Interviewer: Our target is Stf, the side tail fibre protein of bacteriophage lambda, possibly just one domain of it: MATGLSSYLANAFLNSVGNATAFSVSTAYVKLHIGDPGANGTTNPATETTRKAVSFGAAGSGSMANDADVTWTTIAGSEDATYFTAWDASTAGNFLFSGTISGNAYTAGDTYKIPSASLTVALTLAS
The starting binder is an antibody Fv, with its heavy chain marked H: and its light chain L:, each numbered sequentially: VH: EVQLQQSGPELVQPGASVKISCKTSGYTFAKYLMHWVKQSHGKSLEWIGGIKSINGVTSYKQSFKDKATLTVDKSSSTAYMELNSLTSEDSAVYYCATDESEYWGQGTLVTVSA VL: DILLTQSPAILSVSPGERVSFSCRASQSVSLQLHWFQQRINGSPRLLIEYARRLKSGIPSRFSGSGSGTDFTLTINSVESEDIADYYCQQAYDPPLTFGSGTKLEIK
What does the binding site look like?

Designer: It is mostly loops, with a few strand residues such as Y29, T71 and K113. Threonines and small alanines dominate, dotted with charges: E48, D67 and D69 are acidic, K52 and K113 basic. In the starting model, H:K52 pairs with target E48, H:E100 with target K52, and L:D93 with target K113. All the structures and outcomes we discuss come from a prediction model, not from laboratory measurement.

Interviewer: Claim: the L:S30K/L:D93Q candidate is a better binder than the working design. Agree or disagree?

Designer: L:S30 merely comes near target D69, while L:D93 forms a salt bridge with K113. I disagree; the candidate is predicted to bind far worse, so the working design stays. The model doesn't place either new side chain reliably. A likely factor is that glutamine has no charge to pair with K113. What L:S30K contributes can't be separated.

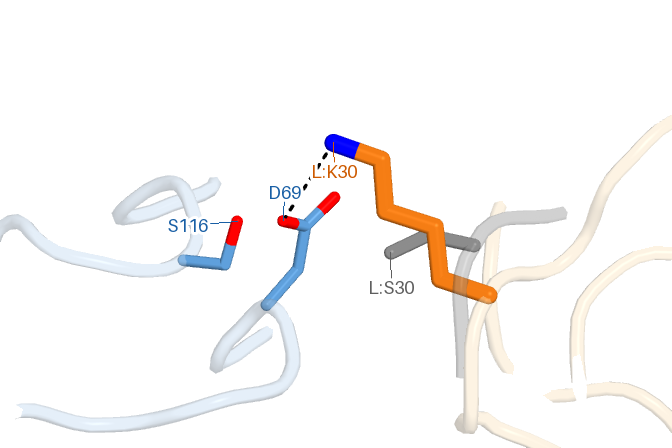
L:S30K beside target residues D69 and S116, with the old side chain gray, the new one orange and the target's residues blue. Dashes in these pictures mark polar contacts in a single prediction; some don't hold up in repeat predictions, and the text doesn't count them.

Interviewer: Does H:G50R/L:D93Y weaken or strengthen binding to the target?

Designer: H:G50 has no steady contact with the target, and L:D93 holds that same salt bridge to K113. The pair weakens predicted binding by a wide margin, and we keep the working design. Neither new residue gets a dependable position. Tyrosine, like glutamine, is neutral and can't replace the salt bridge, which may explain part of the loss. The large, charged arginine could also matter.

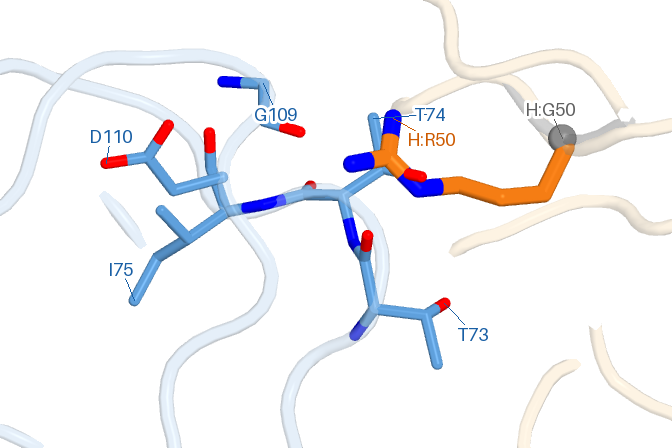
H:G50R, laid onto the earlier design's pose, near target T73, T74, I75, G109 and D110.

Interviewer: Should I expect H:Y32L/H:H35S to boost binding?

Designer: H:Y32 packs against target T50 and T91, and its side chain hydrogen-bonds to the backbone of S90. H:H35 makes no steady contact. No, expect a decline: the model ranks this candidate worse, and it is dropped. The new side chains aren't placed with confidence, but leucine's side chain can't form a hydrogen bond, so the link to S90 is probably lost. The share due to H:H35S is unknown.

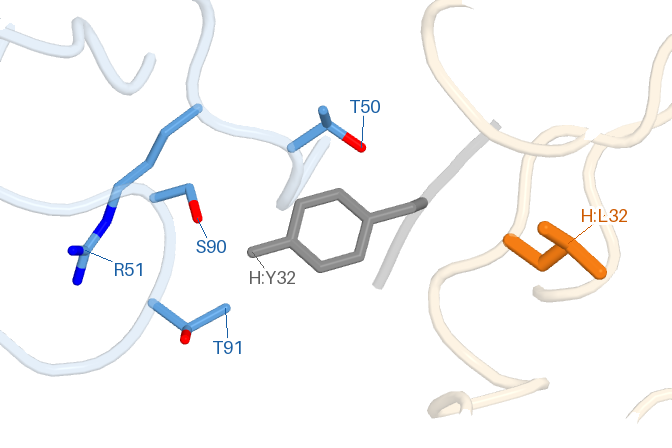
H:Y32L near target T50, R51, S90 and T91.

Interviewer: Weaker or stronger: the binder with H:G50N/H:V57F?

Designer: H:G50 still touches nothing steadily, and H:V57 packs on target A108. Weaker, by the model's prediction, so nothing is carried forward. There's no trustworthy placement for either new residue. Both mutations add bulk, which may be hard to fit here, but the contacts don't show which one does the harm.

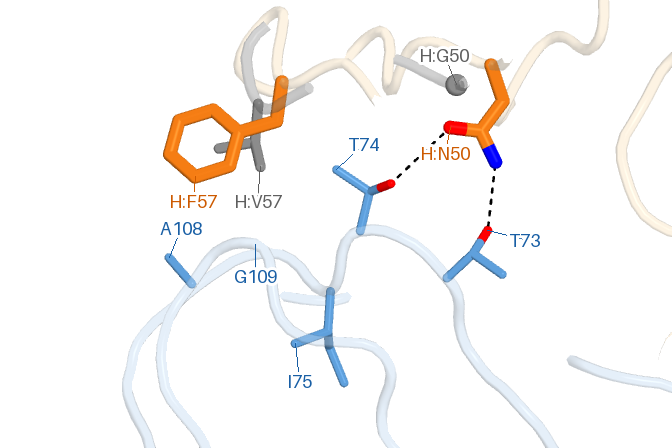
H:V57F and H:G50N near target T73, T74, I75, A108 and G109.

Interviewer: Assess whether L:R52Y/L:Y92L damages binding to the target.

Designer: L:R52 has no steady partner. L:Y92 packs on target D69 and K113, and its backbone hydrogen-bonds to K113. The mutations do cause damage: predicted binding suffers badly, and the working design is unchanged. The model can't settle the new side chains. Leucine lacks tyrosine's aromatic ring and its polar group, a plausible reason for the drop, though L:R52Y may share the blame.

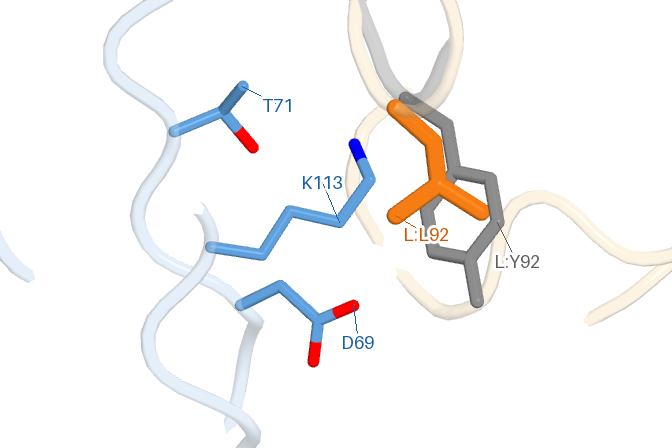
L:Y92L, laid onto the earlier design's pose, near target D69, T71 and K113.

Interviewer: Claim: the H:K31E/L:Y50F candidate beats the working design. Agree or disagree?

Designer: H:K31 packs on target T49, and its backbone hydrogen-bonds to T49 and T50. L:Y50 packs on A53 and hydrogen-bonds to that residue's backbone. Agree; it is predicted to bind better, and both mutations go into the working design. The binder's pose shifts. H:E31 now only sits near T49 and T50, while L:F50 packs across A53, V54, S55 and A68. That broader nonpolar packing may outweigh the lost hydrogen bond, but the two mutations aren't tested apart.

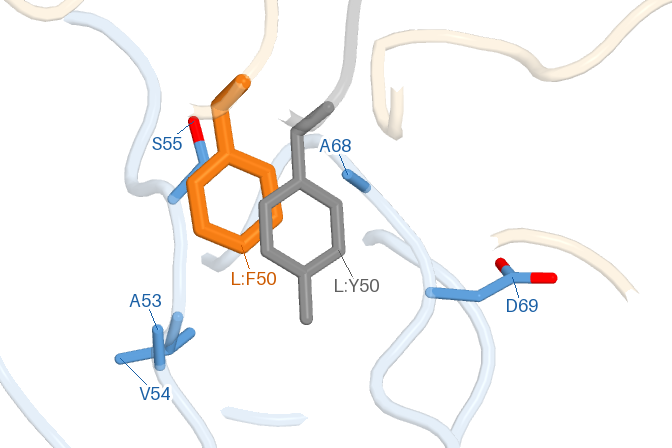
L:Y50F near target A53, V54, S55, A68 and D69.

Interviewer: Does L:L31H/L:F50P weaken or strengthen binding to the target?

Designer: In the new working design, L:L31 packs on target D67 and A68, and L:F50 covers the patch I just described. Neither; predicted binding is about equal, so the working design stands. L:H31 keeps A68, but L:P50 has no steady contact. The pose shifts again, and H:N55 gains a side-chain hydrogen bond to the backbone of A76. Gains like that may offset the lost packing.

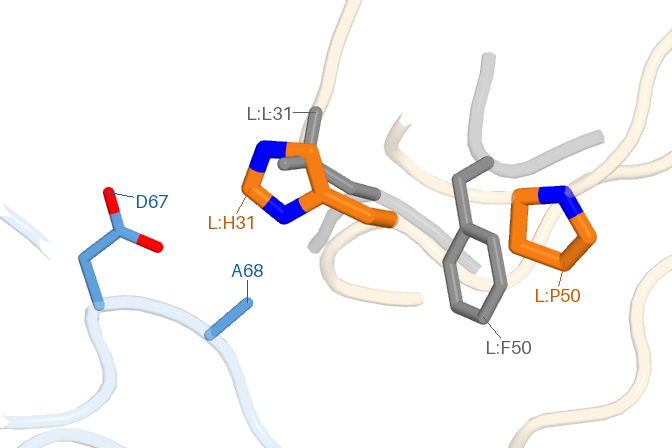
L:F50P and L:L31H near target D67 and A68, with the old binder laid onto the new pose.

Interviewer: Should I expect H:N55Y/L:F50L to boost binding?

Designer: H:N55 just approaches target A76, and L:F50 has its four-residue packing patch. No, expect a decline; the model puts this candidate below the working design, which we keep. H:Y55 does gain contacts, packing on T47, A76 and G77 and hydrogen-bonding to T47. L:L50, however, packs only on A53 and V54. Leucine has no aromatic ring and covers less here, which may cost more than the tyrosine brings.

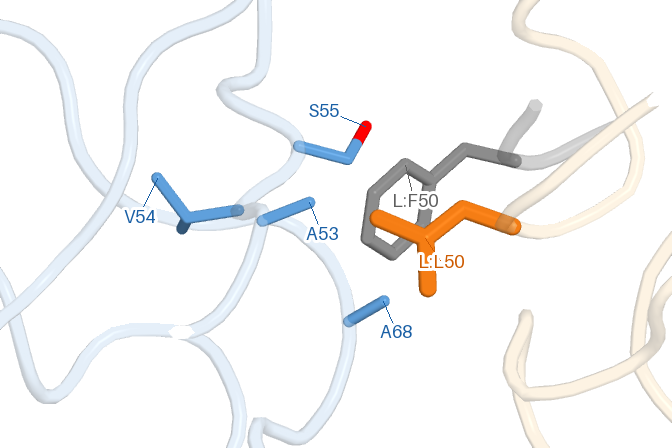
L:F50L near target A53, V54, S55 and A68.

Interviewer: Weaker or stronger: the binder with H:V57T/H:E100Y?

Designer: H:V57 now packs on target T74. H:E100 forms a salt bridge with target K52, packs on K52 and A53, and hydrogen-bonds to the backbone of A53. Weaker, and by a large predicted margin; neither mutation is kept. The replacements have no reliable position in the model. Neutral tyrosine can't form the salt bridge to K52, a likely contributor, while the effect of H:V57T remains unclear.

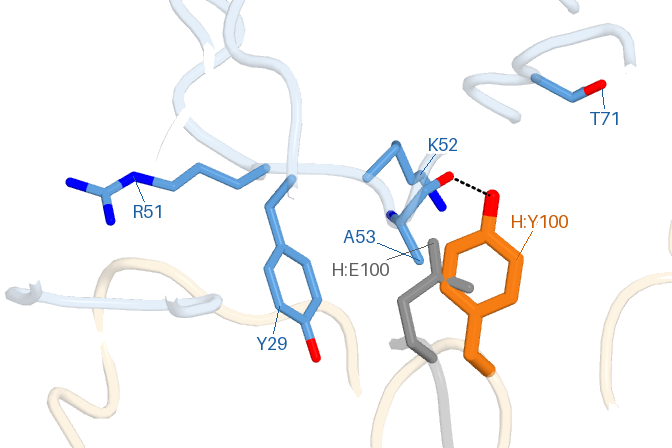
H:E100Y near target Y29, R51, K52, A53 and T71.

Interviewer: Assess whether H:N55Y/L:F50M damages binding to the target.

Designer: The old residues are the same as two candidates ago: H:N55 close to target A76, and L:F50 packed over A53, V54, S55 and A68. It does; binding is predicted to suffer, and the working design holds. H:Y55 packs on T47 and A76, but L:M50 only skims A53 and S55. Losing the ring's packing is a reasonable explanation. Still, H:N55Y appears in both candidates, so it could be part of the problem.

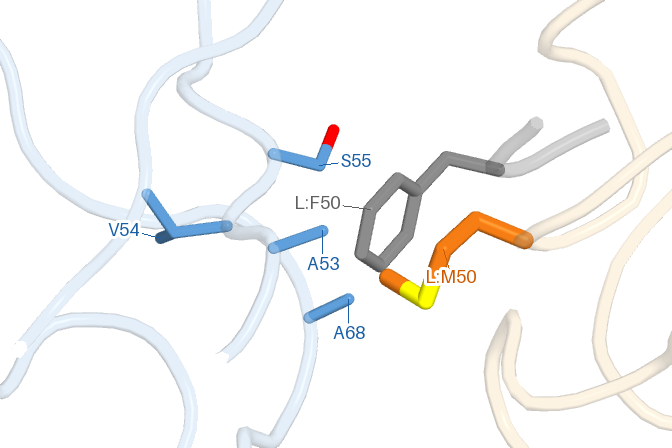
L:F50M near target A53, V54, S55 and A68.

Interviewer: Claim: L:R52K/L:R53F gives a better binder than the working design. Agree or disagree?

Designer: L:R52 now has a salt bridge with target D67. L:R53 hydrogen-bonds to S55 and to the backbone of F56. Agree; the model predicts better binding, and both mutations are carried forward. L:K52 hydrogen-bonds to S55 instead, and L:F53 packs on T27, V54 and S55. L:S30 also gains a side-chain hydrogen bond to the backbone of D69. The aromatic packing at L:F53 may be what helps, though L:R52K came with it.

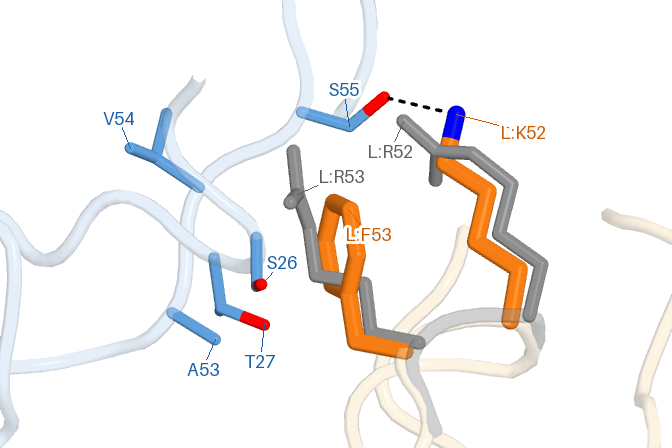
L:R53F and L:R52K near target S26, T27, A53, V54 and S55, with the old binder laid onto the new pose.

Interviewer: Does L:S30D/L:F53L weaken or strengthen binding to the target?

Designer: L:S30 packs on target D69 and hydrogen-bonds to its backbone, while L:F53 packs on T27, V54 and S55. It weakens predicted binding severely, so the working design remains. L:D30 puts a negative charge close to D69, which is also negative, and L:L53 packs only on S55. Repulsion and lost packing could both contribute; the model doesn't divide the blame.

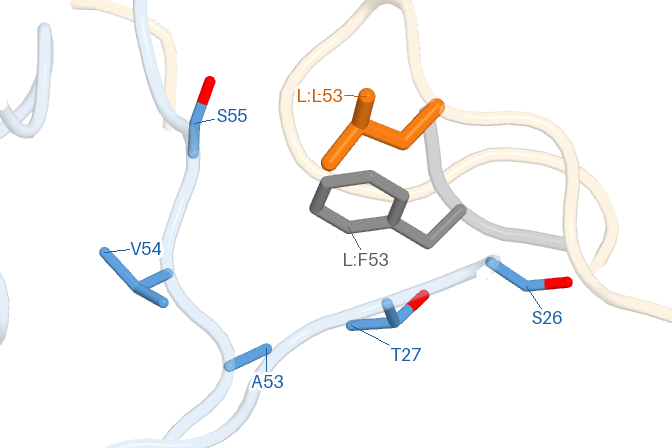
L:F53L near target S26, T27, A53, V54 and S55.

Interviewer: Should I expect H:L33Y/L:L31R to boost binding?

Designer: H:L33 has no steady contact, and L:L31 packs on target A68. Yes, a boost is predicted, and both mutations join the working design. H:Y33 packs on T74 and hydrogen-bonds to it. L:R31 keeps its packing on A68 and adds a salt bridge with D67. Pairing a positive side chain with an acidic residue makes sense, as does a polar aromatic beside threonine, but we can't say which matters more.

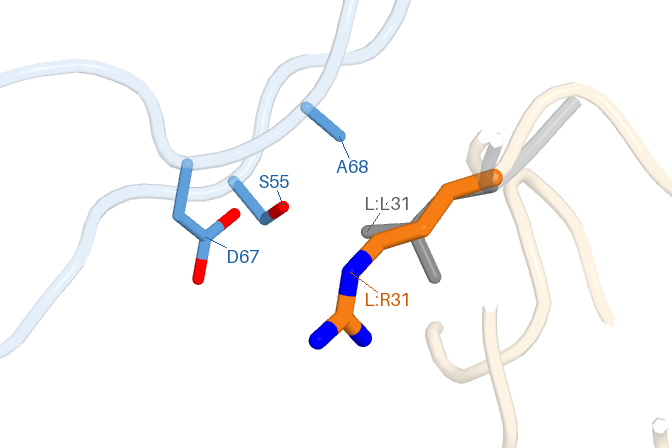
L:L31R near target S55, D67 and A68.

Interviewer: Weaker or stronger: the binder with H:K52Y/L:F53R?

Designer: H:K52 forms a salt bridge with target E48, hydrogen-bonds to the backbone of T74, and packs on T74 and A76. L:F53 still packs on T27, V54 and S55. Weaker, with a large predicted loss, so the working design is retained. H:Y52 keeps a hydrogen bond to E48 but, being neutral, no salt bridge. L:R53 gains one with D67, plus hydrogen bonds to S55 and the backbone of F56. Those polar gains evidently don't compensate in the model.

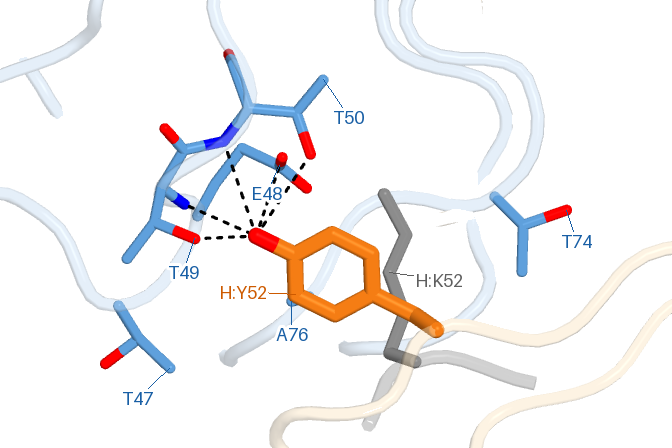
H:K52Y near target T47, E48, T49, T50, T74 and A76.

Interviewer: Assess whether H:E31L/L:F53R damages binding to the target.

Designer: H:E31 lies near target T49 without really engaging it, and L:F53 has the packing we've discussed. It does; predicted binding falls sharply, and the working design isn't changed. H:L31 finds no steady contact. L:R53 again hydrogen-bonds to S55 and the backbone of F56, but its contacts with T27 and V54 are gone. H:Y33 also loses T74. Trading nonpolar packing for polar contacts may be unfavorable here, though H:E31L may add to the loss.

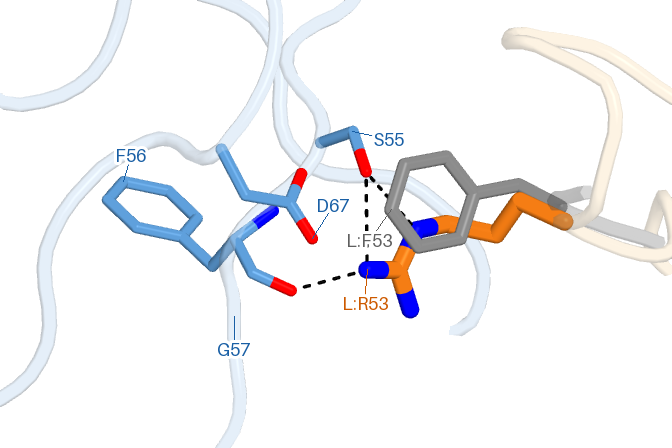
L:F53R near target S55, F56, G57 and D67, with the old binder laid onto the new pose.

Interviewer: Which design comes out on top?

Designer: The one that took in H:L33Y/L:L31R. It also carries H:K31E, L:Y50F, L:R52K and L:R53F, and it is predicted to bind far better than the starting design. Its sequence is: VH: EVQLQQSGPELVQPGASVKISCKTSGYTFAEYYMHWVKQSHGKSLEWIGGIKSINGVTSYKQSFKDKATLTVDKSSSTAYMELNSLTSEDSAVYYCATDESEYWGQGTLVTVSA VL: DILLTQSPAILSVSPGERVSFSCRASQSVSRQLHWFQQRINGSPRLLIEFAKFLKSGIPSRFSGSGSGTDFTLTINSVESEDIADYYCQQAYDPPLTFGSGTKLEIK

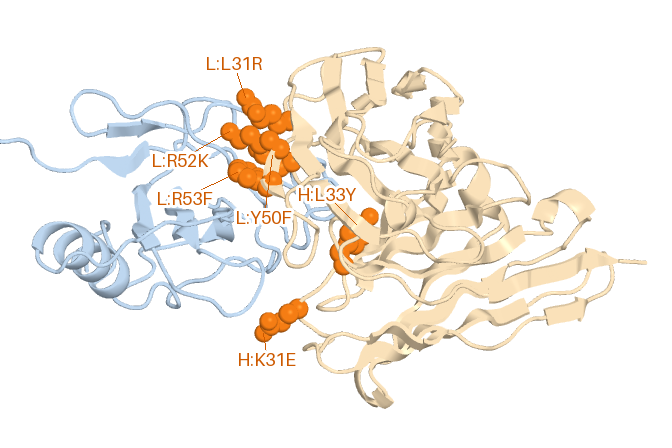
The whole final complex, with the target pale blue, the binder pale orange, and the side chains that differ from the start shown as orange spheres.

Interviewer: So what does this target want from a binder?

Designer: First, the predictions favor matched charges. An acid at L:93 suits target K113, an acid at H:100 suits target K52, and a lysine at H:52 suits target E48. Every candidate that put a neutral residue at one of these positions fell far behind, though always alongside a second mutation. Arginine at L:31 adds a partner for D67.

Second, they favor aromatic side chains over the loop around A53 to S55. Phenylalanine at L:50 and L:53 packs well there. Leucine or methionine at L:50, and leucine or arginine at L:53, all came in losing pairs. Proline at L:50 held level in a shifted pose, so that ring looks useful rather than essential.

Third, tyrosines that can both pack and hydrogen-bond appear valuable: H:Y32 near T50, S90 and T91, H:Y33 at T74, and L:Y92 between D69 and K113.

Interviewer: And what should a designer avoid?

Designer: Avoid an acid at L:30, close to D69. Lysine there didn't rescue its candidate either, so serine is the safer choice. Be wary of replacing glycine at H:50 or valine at H:57, since every candidate that did so lost. Tyrosine at H:55 shows that extra contacts needn't mean stronger predicted binding. Because the mutations came in pairs, these single-position lessons are inferences, and whether any of these designs really binds is still unknown.